# Substitutions in a minibinder against dUTP diphosphatase

The target is dUTP diphosphatase from Eubacteriales.

Target sequence: MDSEEEQHADAPAETVRIKYFTDEIEKLCRITEKSDWIDLRAAENVEMKAGEFRLIPLGVAMKLPGGYEAHVIPRSSTFKNFGILQVNSMGLIDESYCGDQDQWYFPALAVRDTVIHVNDRICQFRIMKHQPQIYFEETNQLSETNRGGFGSTGKQ

Starting binder sequence: GKSKSELAEELKKLIEKLRDKGMSRKEIKEIIIEFFDELLKEGEVKNFKDIEKVIDNAYLLIVKENGGDIYFVNKSLQIFGSVLNYFKSQ

All structures and binding effects described here were computed, not measured.

## 1. Arg25Val

Variant Arg25Val was predicted to preserve affinity. In binder helix 2, Arg25 had formed a salt bridge with target Asp94 and a hydrogen bond to Ser96, whereas valine made no lasting contact. New salt bridges, from binder Lys75 to target Asp94 and binder Lys29 to target Asp102, may have compensated. The starting design remained the template, the best design so far and the basis for the next variant.

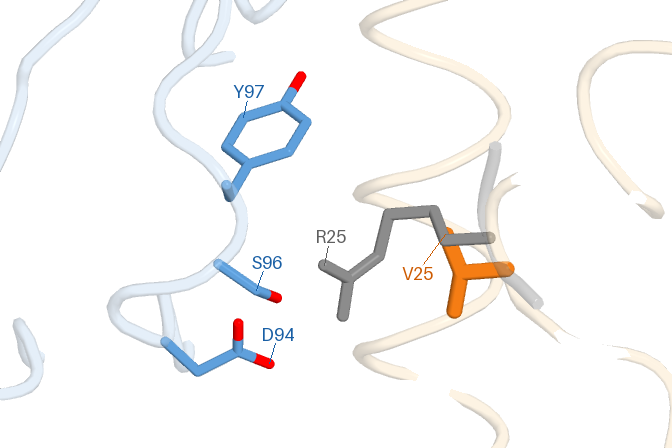
Arg25Val near target Asp94, Ser96 and Tyr97, with the old side chain gray, the new one orange and target residues blue. These views use one predicted model apiece and draw its polar contacts as dashes; the text follows the consensus of the predictions, so the two can differ.

## 2. Gln78Leu

For Gln78Leu, modelled binding showed a gain over the template. This helix 4 position gave up a hydrogen bond to the backbone of target Leu92, but still packed against target Tyr97 and bonded to it through its own backbone. Leucine's nonpolar side chain may suit that aromatic neighbor better. This variant became the template.

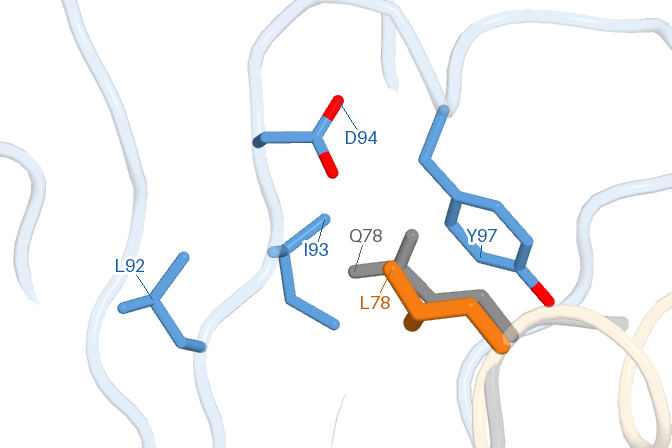
Gln78Leu with target Leu92, Ile93, Asp94 and Tyr97.

## 3. Leu77Thr

With Leu77Thr, the binder's predicted hold on the target was much weaker. Leu77, in helix 4, had rested against target Pro107, and the variant could not be docked reliably. Threonine is probably too short and polar for this hydrophobic spot. The substitution was dropped.

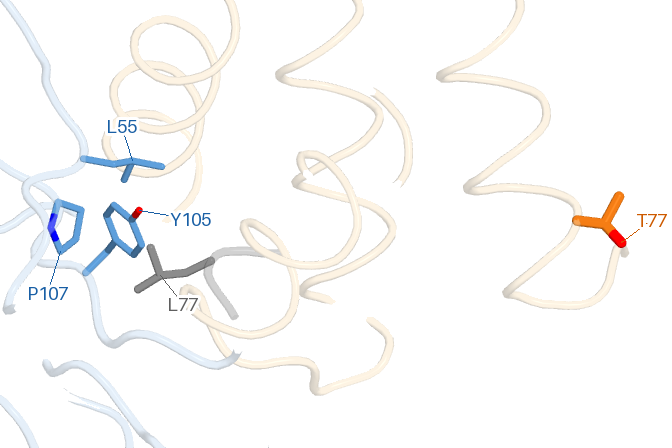
Leu77Thr overlaid on the template's pose, with target Leu55, Tyr105 and Pro107.

## 4. Leu60Phe

Variant Leu60Phe was predicted to lower affinity sharply. Leu60, in helix 3, had leaned on target Phe53, but phenylalanine found no stable partner. The larger, rigid ring may not have fitted the space that leucine occupied. The template kept Leu60.

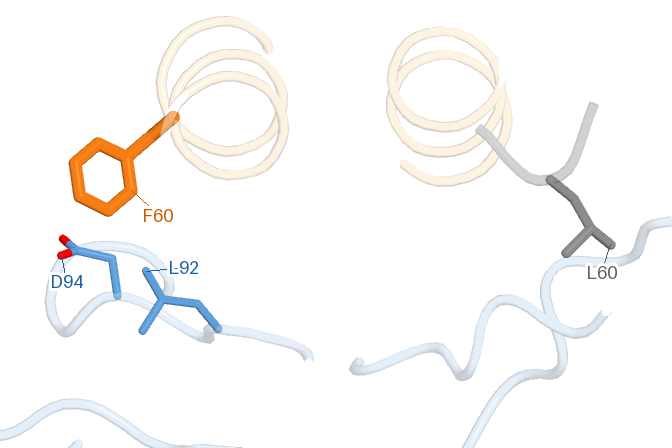
Leu60Phe with target Leu92 and Asp94, the old binder overlaid on the new pose.

## 5. Leu78Ala and Asn85His

Together, Leu78Ala and Asn85His gave a large loss in computed binding. Alanine retained the contacts with target Tyr97. Histidine, further along helix 4, kept asparagine's packing on target Phe21, Gln101 and Gln103 and its hydrogen bond to Gln103, and added a bond to Gln101. Elsewhere, binder Tyr71 settled against target Leu92, while binder Tyr86 left Gln101.

Alanine may cover too little of Tyr97, or histidine may be too bulky, but the effects could not be separated. Neither substitution was kept.

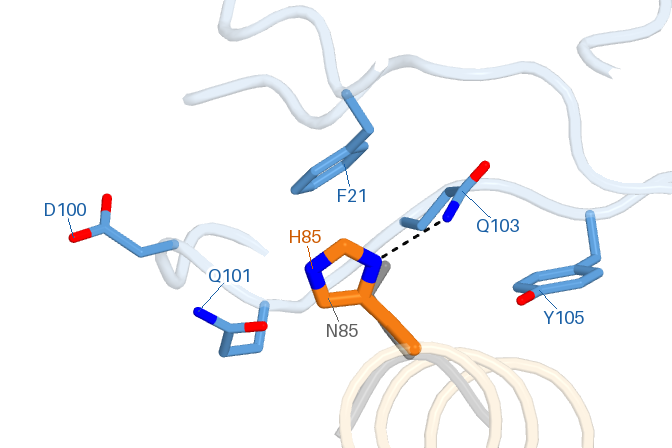
Asn85His with target Phe21, Asp100, Gln101, Gln103 and Tyr105.

## 6. Asn85Leu

In the Asn85Leu variant, the modelled grip on the target was far weaker. Leucine still touched target Phe21, Gln101 and Gln103 but could not hydrogen-bond to Gln103, and binder Tyr86 again lost its packing on Gln101. A purely nonpolar side chain seems ill suited between these glutamines. The template was unchanged.

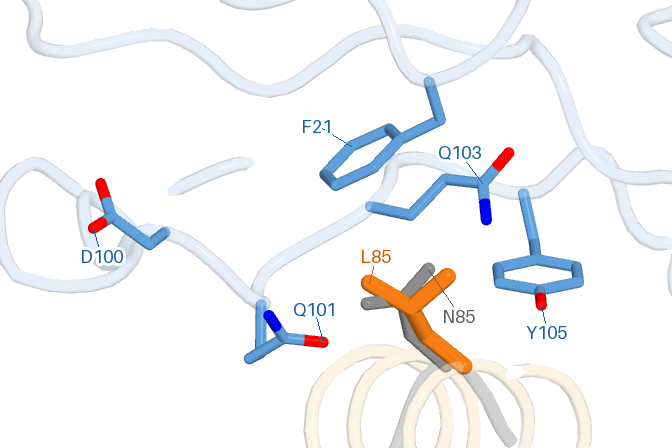
Asn85Leu with target Phe21, Asp100, Gln101, Gln103 and Tyr105.

## 7. Asp56Ser

Variant Asp56Ser was predicted to be roughly neutral for affinity. Asp56, in helix 3, had packed on target Phe53 and Arg54, with a salt bridge to Arg54 and a hydrogen bond to the Leu55 backbone. Serine kept only the Phe53 contact. New hydrogen bonds, from binder Tyr59 to the target Val87 backbone and from binder Asn85 to target Gln101, may have offset this.

Binder Tyr86 lost its packing here too, so that change alone probably did not explain the earlier losses. The template retained Asp56.

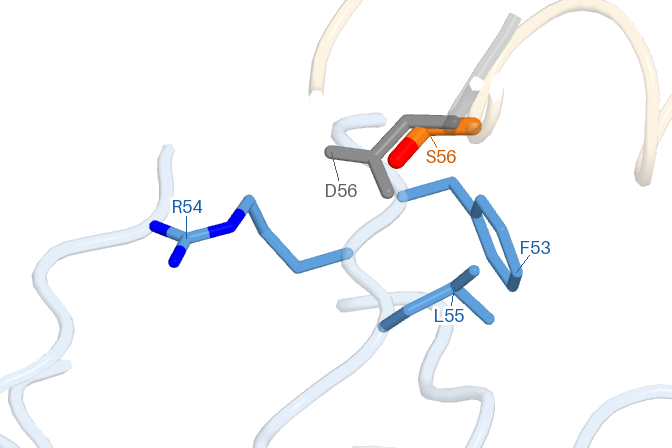
Asp56Ser with target Phe53, Arg54 and Leu55.

## 8. Tyr59Arg

For Tyr59Arg, computed binding fell far below the template's. From helix 3, the tyrosine had lain across target Phe53, Leu55 and Pro107; with arginine, no dependable binding mode emerged. A flexible, charged side chain is likely a poor replacement for a ring on this hydrophobic patch. Tyr59 stayed.

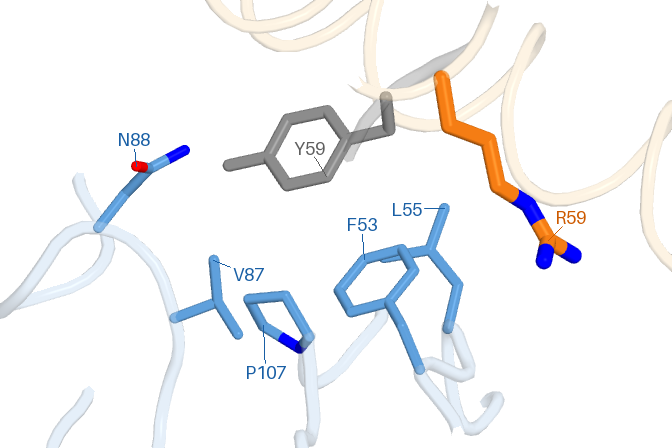
Tyr59Arg with target Phe53, Leu55, Val87, Asn88 and Pro107.

## 9. Ile55Thr

With Ile55Thr, the predicted hold was much weaker. Binder Ile55, in helix 3, had only grazed target Leu55, yet the variant's placement on the target became uncertain. So light a contact hardly explains the result; isoleucine may instead support the binder's own hydrophobic core. The substitution was discarded.

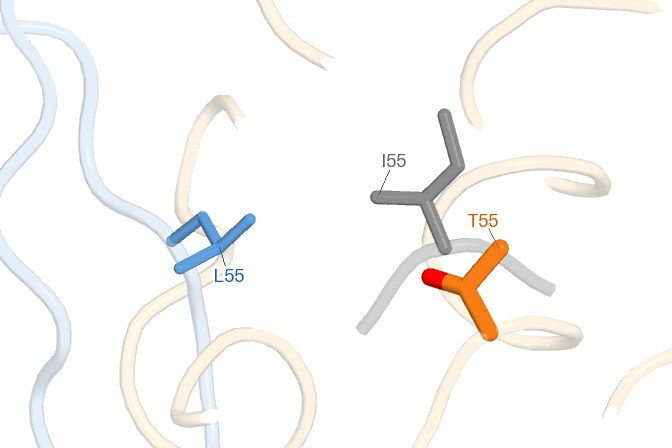
Binder Ile55Thr overlaid on the template's pose, beside target Leu55.

## 10. Leu60Ile

Variant Leu60Ile was predicted to leave affinity about the same. Like leucine, isoleucine packed against target Phe53. Taken with Leu60Phe, this suggested that the position accepts aliphatic side chains of leucine's size more readily than an aromatic ring. The template did not change.

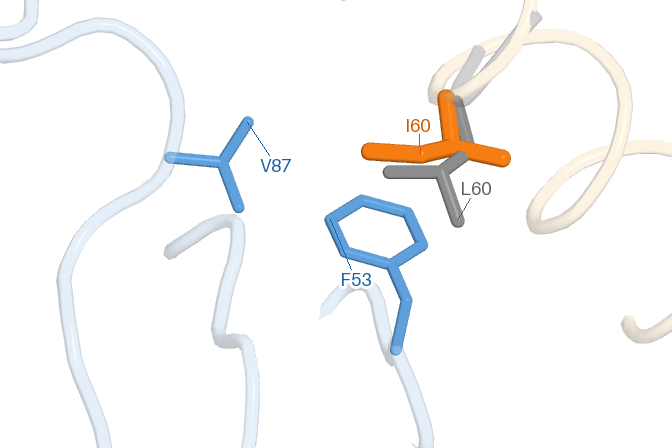
Leu60Ile with target Phe53 and Val87.

## 11. Glu52Asn

For Glu52Asn, the computed result was a large loss of binding. Glu52, in helix 3, had formed a salt bridge with target Arg54 while lying near the like-charged target Glu44. The shorter, neutral asparagine yielded no reliable complex, suggesting that the attraction mattered more than the repulsion. Glu52 was retained.

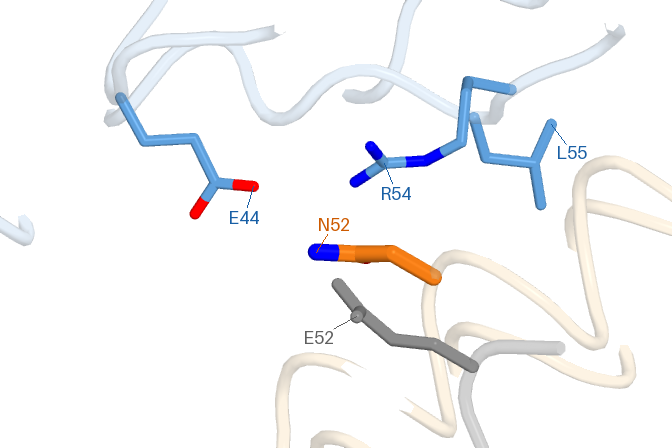
Glu52Asn overlaid on the template's pose, with target Glu44, Arg54 and Leu55.

## 12. Leu78Ile

In the Leu78Ile variant, the modelled hold was far weaker. Isoleucine preserved both the packing and the backbone hydrogen bond with target Tyr97. At target Gln101, binder Asn85 gained a hydrogen bond and binder Tyr86 lost its packing.

These contacts do not account for the drop. Isoleucine branches closer to the backbone than leucine or glutamine, which may fit this helical site poorly. Leu78 stayed in the template.

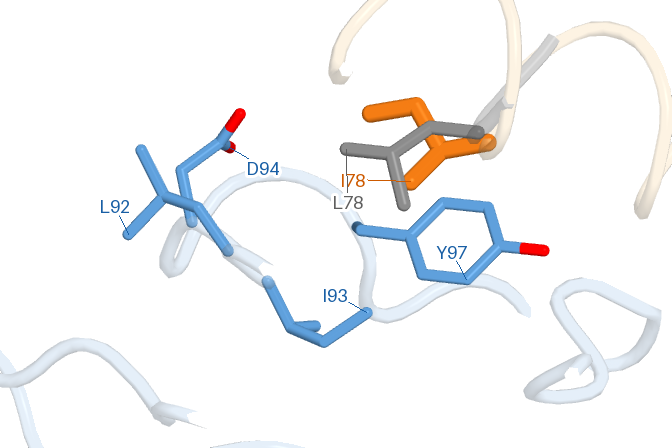
Leu78Ile with target Leu92, Ile93, Asp94 and Tyr97.

## 13. Lys29Arg

Variant Lys29Arg was predicted to roughly maintain affinity. Both positively charged side chains merely brushed target Gln101 from helix 2, consistent with a peripheral role. Binder Asn85 and the backbone of binder Tyr86 gained hydrogen bonds to Gln101, while Tyr86 stopped packing on it. The substitution was not carried forward.

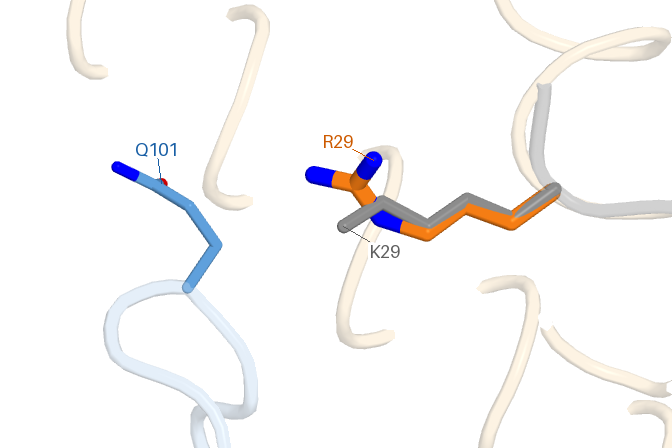
Lys29Arg beside target Gln101.

## 14. Ile62Leu and Asn85Thr

Combining Ile62Leu and Asn85Thr produced a predicted gain in binding over the template. Position 62, in helix 3, had no persistent target contact before or after. Threonine reproduced asparagine's packing on target Phe21, Gln101 and Gln103 and its hydrogen bond to Gln103.

Threonine's hydroxyl and methyl groups may suit this mixed polar and aromatic site, or Leu62 may improve the binder's internal packing. Neither was tried alone, so the gain belongs to the pair. Both entered the template.

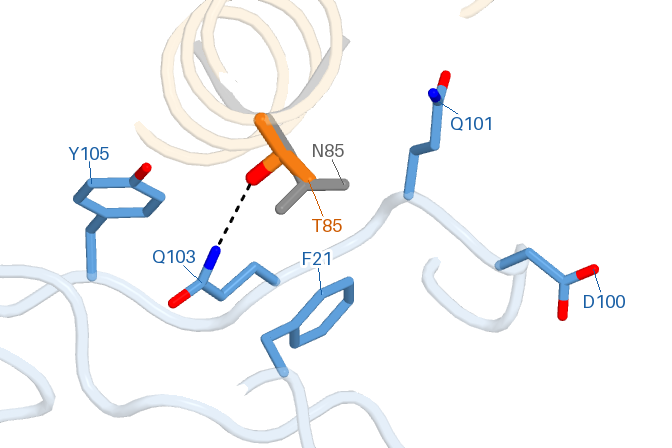
Asn85Thr with target Phe21, Asp100, Gln101, Gln103 and Tyr105.

## 15. Glu30Gln

With Glu30Gln, the predicted hold on the target was essentially unchanged. Neither side chain engaged the target from this helix 2 position, which probably explains why removing the charge mattered little. The template kept Glu30.

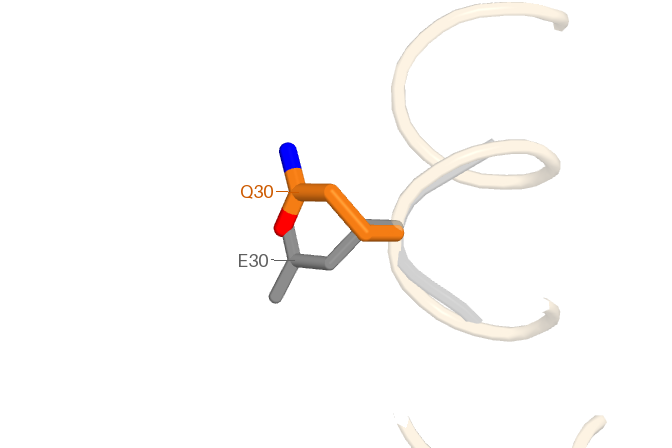
Glu30Gln, with no target residue close enough to be drawn.

## The best design

The best design carried Ile62Leu, Gln78Leu and Asn85Thr. It was predicted to bind far better than the starting design, with a confidently modelled interface.

Final binder sequence: GKSKSELAEELKKLIEKLRDKGMSRKEIKEIIIEFFDELLKEGEVKNFKDIEKVIDNAYLLLVKENGGDIYFVNKSLLIFGSVLTYFKSQ

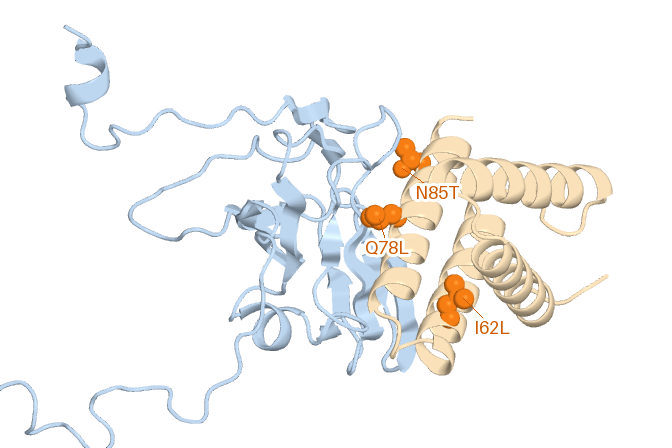
The final complex, with the target pale blue, the binder pale orange and side chains that differ from the start as orange spheres.

## What the predictions favor against this target

Binder helices 3 and 4 carried the modelled interface. Over the target's hydrophobic patch of Phe53, Leu55 and Pro107, the predictions favor aromatic Tyr59, aliphatic Leu77, and leucine or isoleucine at binder position 60. They also favor keeping binder Ile55, despite its slight contact. Binder Val63, Asn74 and Leu84 added packing but were never varied.

Beside target Tyr97, leucine was the preferred residue at binder position 78. Among target Phe21, Gln101 and Gln103, binder position 85 appears to need a small hydrogen-bonding side chain, either asparagine or threonine, the latter tried only alongside Leu62. Opposite target Arg54, the predictions favor acidic Glu52, whereas the salt bridges of binder Asp56 and Arg25 were dispensable.

The substitutions to avoid are those that put polar or charged groups at binder positions 55, 59 or 77, phenylalanine at 60, isoleucine at 78, leucine at 85 or asparagine at 52, along with the pairing of Ala78 and His85.